User: The target is a bacterial nucleoside 2-deoxyribosyltransferase, and the site is a mostly helical surface mixing hydrophobic and charged side chains. How can a binder cover the greasy parts without burying charges that lack partners?

The target sequence is: MNYVECPHTAETSPSLFLAGGITGCPNWQAIVVEQLQETPLTLFNPRREQFPIDDPTASTFQIRWEYDHLRKADAILFWFPCETLCPIVLYELGAWSMTSKPLFVGVHPHYQRRQDVQIQTALVRPDVAIAHSLEDLVSQVLHWLHSLPAIEND

The starting minibinder is: NKDEEERERLTAQIYFSLGQASAALAQAIEEGKKNPKLRKALAKEAERLARKIASLIEQLKKVEKDGKKLNDLLLKMKRMFEDVASQ

Predicted starting complex, target first:
């Protein structure tokens, strides 16, 4: 497994972007990274261990890095925690749900807008089953990995 | 609080739909270069989403007193359509 945290990058495949709550919620990204350690995945994590708060260009760089890596990744994992609404994550899910990119969408059982995510995603991507735990979400990623021809040939 | 719940519901639906509209417009420009029927279908979908978003914003105005929040949403919509139109 290749761990890539902002601001770093990689060109290795298959790759997965970890979209979802950052500010005001538990570090669920670390749990996902740990559960995927024994895979050939490259993981793009926008959640930084130490954000350079004294750098006035850091916010602009972060936005561009996320833009580039959402597009570069072979698949996107979304996690909606129960602590915050995550409006930017909702925007991103809305946008990527209109594409054919592989999506893995998880929602904490107590996320306040759980039914909105479930219903709206199903209307445009009925192939995306909503997971309600990080463990079930990771299981979807592992199933996807085993279905890839590159995994068998590489 | 009913107003807080309604603001949150409307905000969630607006952001999700705005993401969908942005993607539909971007695809209409990029993929529609080679496929006029696909371009027209995607533009029609983006128009439907814009009407949905406008309706949601009208509902949000009734329960949201923070004018800066509303103006920020309108600016995001305006910028999105201007960027797509310039392509």

Model: The starting design lays helix 1 across target residues including L85, Y91, G94, M98 and R113. All structures and shifts in binding here come from computation, not measurement. Each trial alters the baseline, the best design so far, with several swaps at once, so explanations are inferences.

User: Trial 1 makes E to G at position 8, R to L at 9 and F to V at 16, all in helix 1. Originally, E touches target L85 and Q112, R touches R113, and F rests against L93, G94 and Q120. What happens?

Model: Predicted affinity falls sharply, and the binder shifts. Leucine keeps target R113, glycine has no steady partner, and valine meets L90 and Q120 but leaves L93 and G94. Valine probably underfills the ring's space, while glycine may loosen the helix.

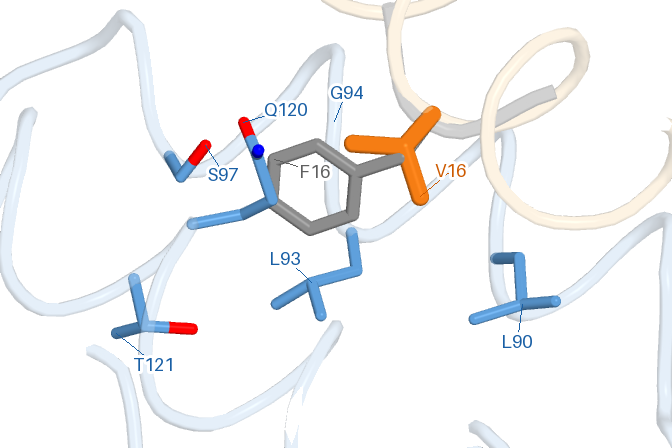
F to V at binder position 16 near target L90, L93, G94 and Q120, with the old side chain gray, the new orange and target residues blue. These views use one predicted model apiece and draw its polar contacts as dashes; the text goes by what most predictions agree on, which may be fewer bonds.

User: Trial 2 has E to Q at position 8, R to D at 9 and L to V at 18. The old residues touch target L85 and Q112, R113, and Y91, respectively.

Model: There is a large fall in predicted affinity. Aspartate forms a salt bridge with target R113 but sits near D116, whose like charge may offset it. Glutamine only grazes the surface, and the smaller valine still reaches target Y91.

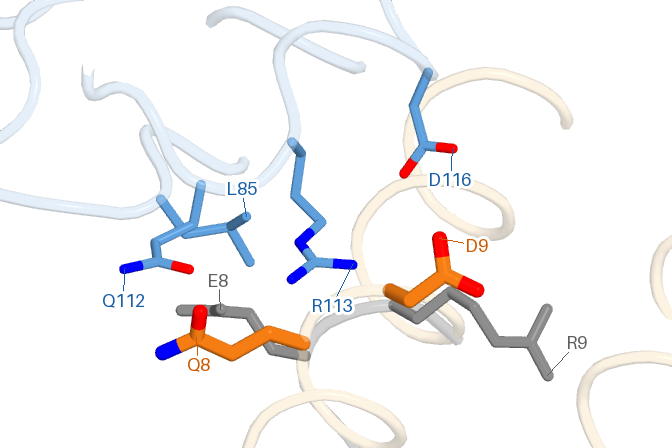
E to Q at position 8 and R to D at 9, beside target L85, Q112, R113 and D116.

User: What about trial 3, with Y to Q at position 15, Q to N at 20 and A to K at 24? The originals cover target P87 and Y91, meet G94 and M98, and brush M98, respectively.

Model: Predicted affinity falls steeply. The new glutamine touches target P87, L90 and Y91, asparagine hydrogen-bonds to the G94 backbone, and lysine meets M98. These contacts don't explain the loss, though removing an aromatic ring may matter.

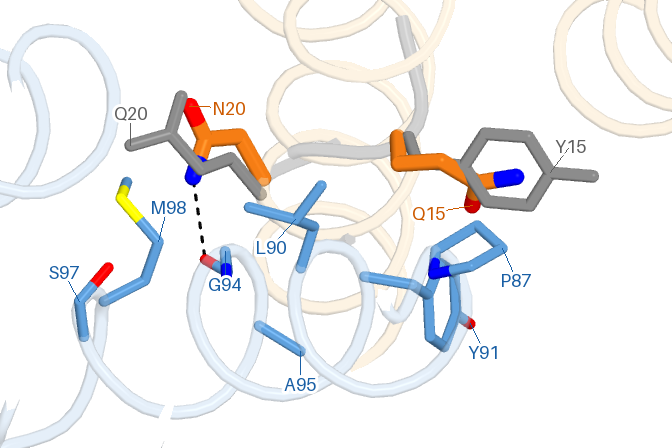
Q to N at position 20 and Y to Q at 15, with target P87, Y91, G94 and M98.

User: Trial 4 makes E to R at position 8, A to E at 12 and F to L at 16. Beforehand, E lies by target L85 and Q112, A by R113, and F by L93, G94 and Q120.

Model: Predicted affinity falls a long way as the binder moves. Arginine and leucine make only glancing contact. Glutamate presses against target L90, R113 and D116, probably repelling that aspartate.

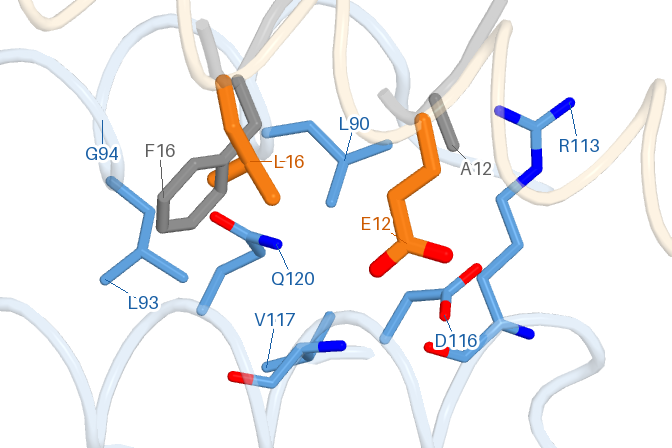
F to L at position 16 and A to E at 12, near target L90, L93, R113 and D116.

User: Trial 5 makes E to I at position 8, A to T at 12 and K to I at 69. E touches target L85 and Q112, A touches R113, and K, in helix 3, has no steady partner.

Model: Predicted affinity rises, and all three swaps enter the baseline. Binder I8 spans target L85, Q112 and R113, and binder T12 meets target L90, R113 and D116. Binder I69 has no lasting contact. Fuller, uncharged packing in this corner may help, but no swap can be credited alone.

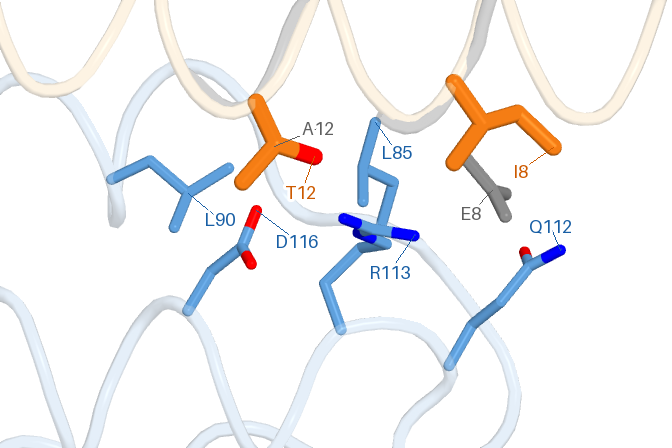
A to T at position 12 and E to I at 8, with target L85, L90, Q112, R113 and D116.

User: Trial 6 has Y to V at position 15, F to I at 16 and Q to F at 20. Currently Y touches target P87, F touches L93, G94 and Q120, and Q touches G94 and M98.

Model: The fall in predicted affinity is large. The binder repositions, valine and isoleucine meet target L90, and the new phenylalanine adds V124. Two beta-branched residues probably substitute poorly for the broad rings, and also suit a helix less well.

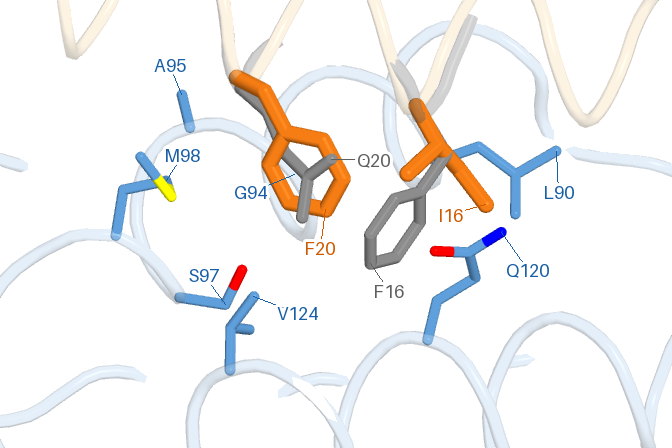
F to I at position 16 and Q to F at 20, near target L90, M98, Q120 and V124.

User: And trial 7, T to I at position 12, Q to M at 20 and A to H at 23? T contacts target L90, R113 and D116, Q contacts G94 and M98, and A contacts A95 and M98.

Model: Predicted affinity falls. Isoleucine trades target R113 for L85, methionine adds V124, and histidine keeps alanine's partners. Binder Q27 loses its hydrogen bond to the target M98 backbone, perhaps displaced by the added bulk.

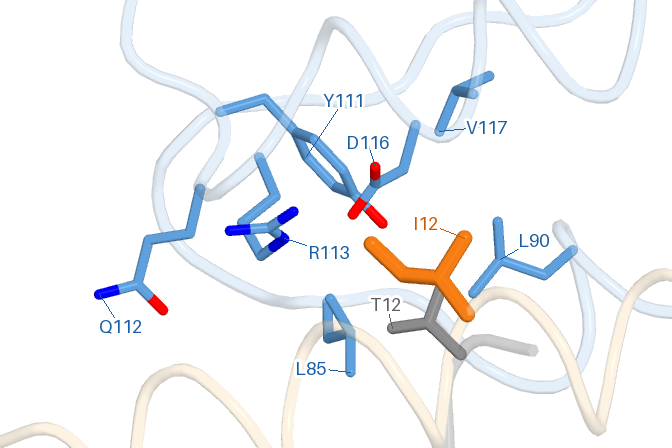
T to I at position 12, among target L85, L90, R113 and D116.

User: Trial 8 makes F to K at position 16, G to S at 19 and S to A at 22. F sits on target L93, G94 and Q120, G skims Y91, G94 and A95, and the old S hydrogen-bonds to Y91.

Model: Predicted affinity falls heavily. The binder cannot be placed reliably, so new contacts are unknown. Burying a charge in the ring's place and crowding the glycine's close approach are plausible causes.

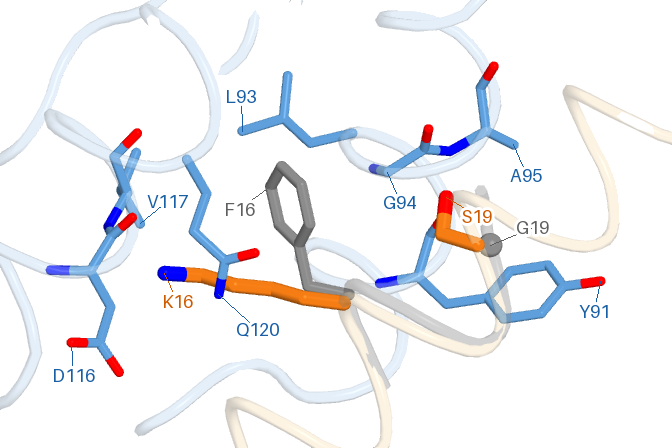
F to K at position 16 and G to S at 19, overlaid on the baseline pose near target Y91, L93, G94 and Q120.

User: Trial 9 has E to K at position 45 in helix 2, K to R at 65 in a loop, and K to R at 76 in helix 3. The first original grazes target M98, the second has no steady partner, and the third touches I88.

Model: Predicted affinity rises, making this the baseline. Binder R76 lies against target I63 and I88 and forms salt bridges with E66 and E92, while the other two new residues hold no contact. Binder positions 69, 72 and 73 gain packing, though position 22 loses its hydrogen bond. Arginine's broad charged group may anchor helix 3, but that swap is not isolated.

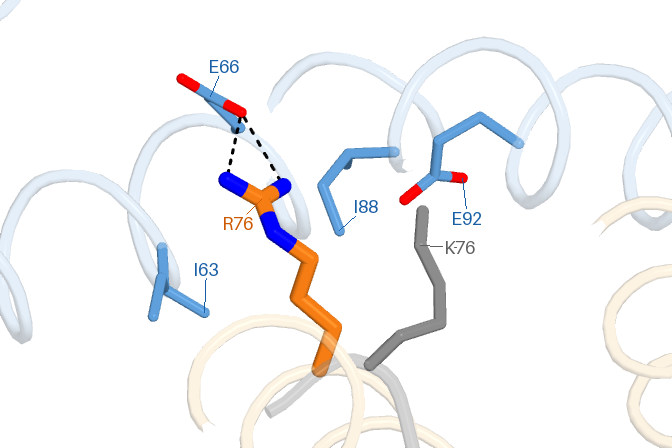
K to R at position 76 by target I63, E66, I88 and E92, with the old binder overlaid on the new pose.

User: Trial 10 makes Q to E at position 27, M to Q at 77 and D to L at 83. The old Q hydrogen-bonds to the target M98 backbone, while in helix 3, M touches target Y91 and D hydrogen-bonds to Y67.

Model: Here predicted affinity falls. None of the replacements keeps a steady contact, and helix 3 loses packing on target P87 and I88. Glutamate, unlike glutamine, cannot donate a hydrogen bond, which may contribute.

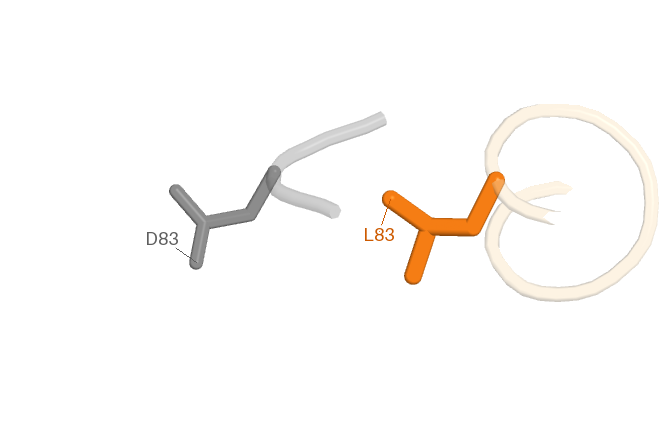
D to L at position 83, with the old binder overlaid on the new pose and no target residue near enough to draw.

User: Trial 11 brings Y to R at position 15, G to L at 19 and D to E at 83. Y rests on target P87, G skims Y91, G94 and A95, and D bonds to Y67.

Model: Predicted affinity falls markedly, and no trustworthy arrangement emerges. As with serine earlier, a side chain at position 19 may keep helix 1 from settling close.

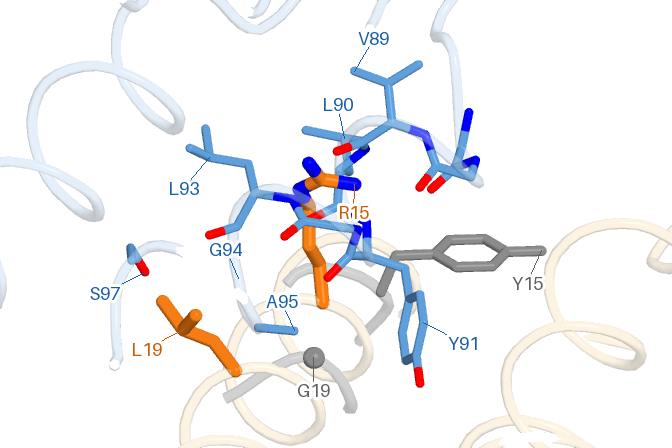
Y to R at position 15 and G to L at 19, overlaid on the baseline pose near target P87, Y91, G94 and A95.

User: How does trial 12 fare, with A to V at position 23, Q to F at 27 and I to S at 69? A touches target A95 and M98, Q bonds to the M98 backbone, and I touches P87.

Model: It brings a steep fall in predicted affinity. Valine keeps alanine's partners, phenylalanine merely brushes target M98 and T99, and serine holds nothing. The lost hydrogen bond and reduced helix 3 packing may both count.

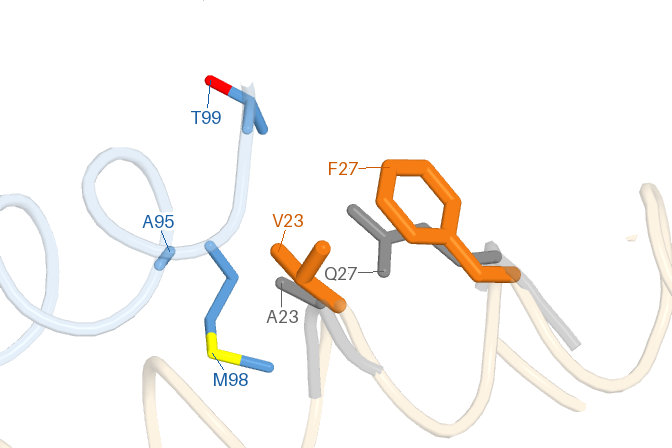
A to V at position 23 and Q to F at 27, beside target A95, M98 and T99.

User: Trial 13 has F to Y at position 16, L to F at 73 and D to K at 83. The old F meets target L93, G94 and Q120, L meets I88 and Y91, and D bonds to Y67.

Model: Predicted affinity falls sharply. Tyrosine keeps the ring's contacts and adds hydrogen bonds to target T121, but the other two replacements lose their partners. The damage may lie in helix 3, so tyrosine's own effect is unresolved.

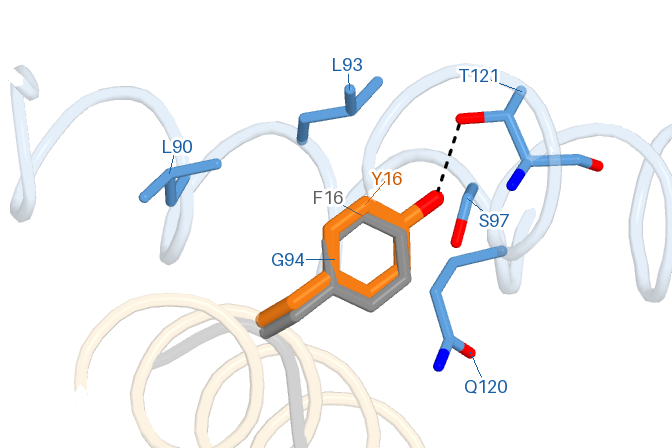
F to Y at position 16, near target L93, G94, Q120 and T121.

User: Trial 14 makes L to E at position 18, R to S at 76 and R to A at 79. L touches target Y91, the first R bridges E66 and E92, and the second bridges D68 while lying against Y67 and like-charged R64.

Model: A fall in predicted affinity follows. Glutamate still touches target Y91, but serine and alanine hold nothing. Removing the salt bridges probably loosens helix 3.

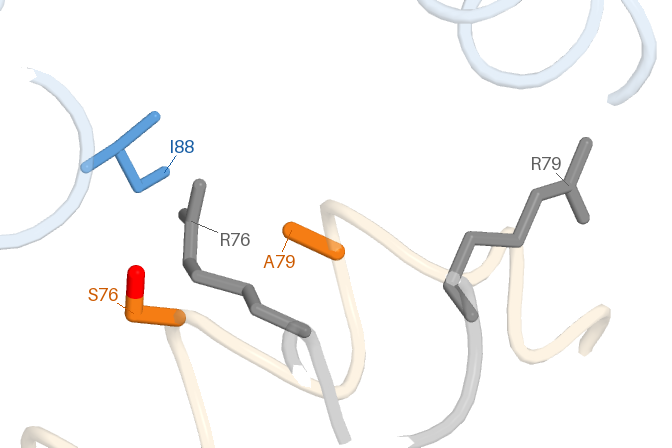
R to S at position 76 and R to A at 79, with target I88 and the old binder overlaid on the new pose.

User: Trial 15 has I to M at position 8, F to L at 16 and Q to W at 27. The isoleucine spans target L85, Q112 and R113, F covers L93, G94 and Q120, and Q bonds to the M98 backbone.

Model: Predicted affinity falls far. Methionine keeps the same partners, leucine exchanges target G94 for L90, and tryptophan only grazes M98. Losing both the flat ring and the hydrogen bond is a likely cause.

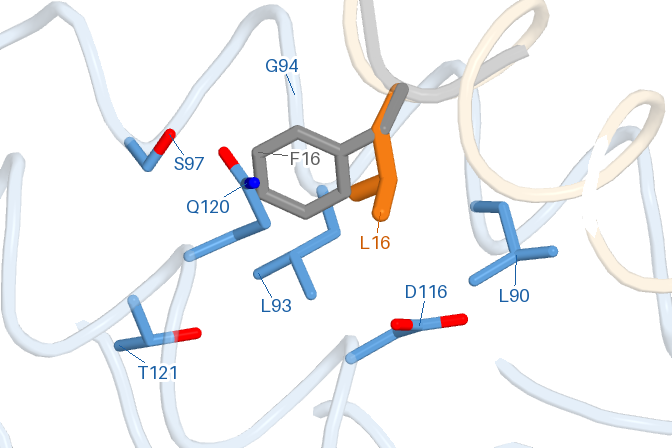
F to L at position 16, among target L90, L93, G94 and Q120.

User: And trial 16, I to W at position 8, T to F at 11 and L to M at 73? The isoleucine contacts target L85, Q112 and R113, T skims L85, and L contacts I88 and Y91.

Model: The result is a large fall in predicted affinity. Neither ring finds additional partners, and methionine loses leucine's. Binder positions 69, 72 and 75 also lose packing, suggesting that helix 3 sits less well.

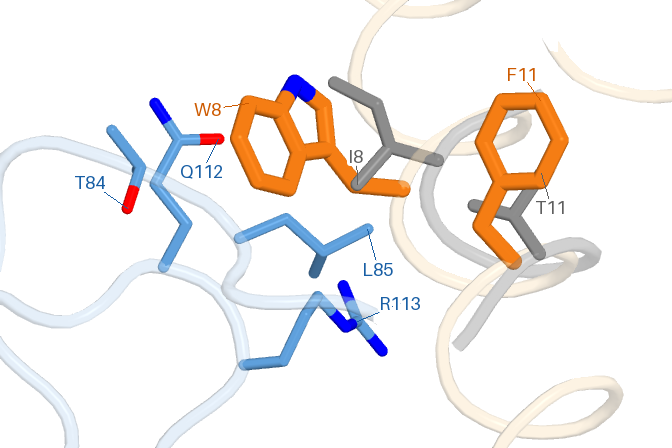
I to W at position 8 and T to F at 11, by target T84, L85, Q112 and R113.

User: Trial 17 makes L to Y at position 18, R to Q at 79 and M to F at 80. L touches target Y91, R bridges D68, and both R and M lean on Y67.

Model: Predicted affinity falls. Tyrosine stays on target Y91, but glutamine and phenylalanine make no steady contact. The binder probably misses its hold around target Y67 and D68.

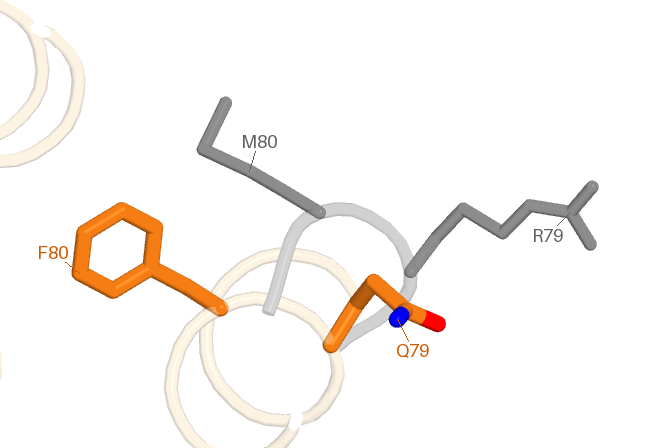
R to Q at position 79 and M to F at 80, with the old binder overlaid on the new pose and no target residue within drawing range.

User: Trial 18 has I to E at position 8, T to A at 12 and D to E at 72. The isoleucine meets target L85, Q112 and R113, T meets L90, R113 and D116, and D meets I88.

Model: With these, predicted affinity falls. Position 8 retains only target L85, position 12 only R113, and position 72 nothing. The first two swaps restore starting residues, supporting the packing explanation for trial 5, though the third clouds the comparison.

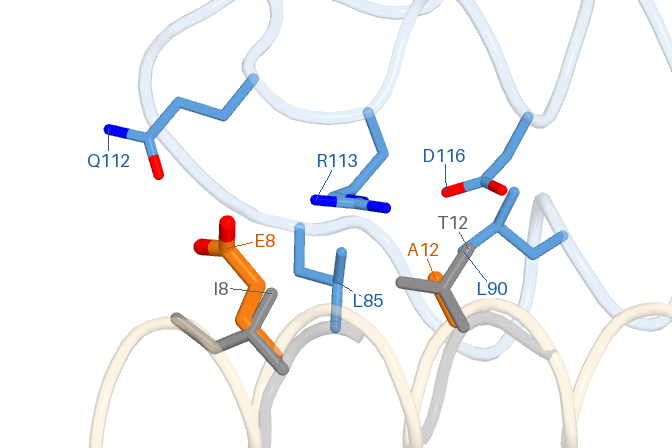
T to A at position 12 and I to E at 8, with target L85, L90, R113 and D116.

User: Which design is best overall?

Model: The trial 9 design, whose predicted affinity is far above the start. It carries E to I at position 8, A to T at 12, E to K at 45, K to R at 65, K to I at 69 and K to R at 76.

Its sequence is: NKDEEERIRLTTQIYFSLGQASAALAQAIEEGKKNPKLRKALAKKAERLARKIASLIEQLKKVERDGKILNDLLLRMKRMFEDVASQ

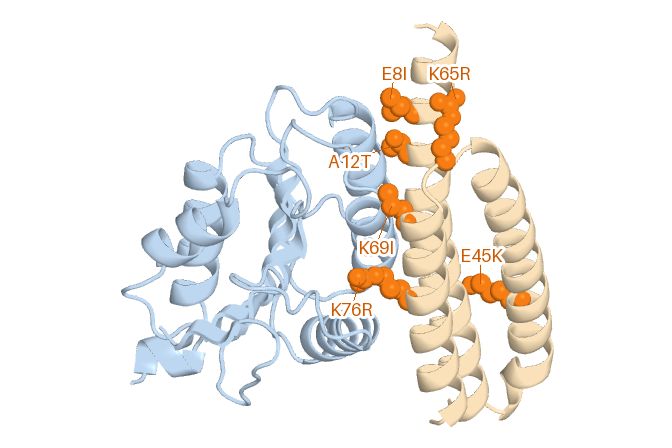
The whole final complex, with the target pale blue, the binder pale orange and side chains that differ from the start as orange spheres.

User: What does this target want from a binder?

Model: Allowing for the grouped swaps, the predictions favor two engaged helices. On helix 1, they favor medium-sized, uncharged I8 and T12 near target L85, L90 and R113, and aromatic rings at positions 15 and 16 against target P87, L93 and G94. Positions 19 and 23 stay small, leucine at 18 covers target Y91, and glutamines at 20 and 27 meet target M98, the latter through a backbone hydrogen bond.

On helix 3, they favor aliphatic side chains at positions 69, 73, 75, 77 and 80, with charged residues alongside: arginine at 76 for target E66 and E92, arginine at 79 for target D68, and aspartate at 83 for target Y67.

They disfavor designs that remove the ring at 16, enlarge 19 or 23, put acids near target D116, or give up helix 3 contacts, even when new hydrogen bonds appear elsewhere.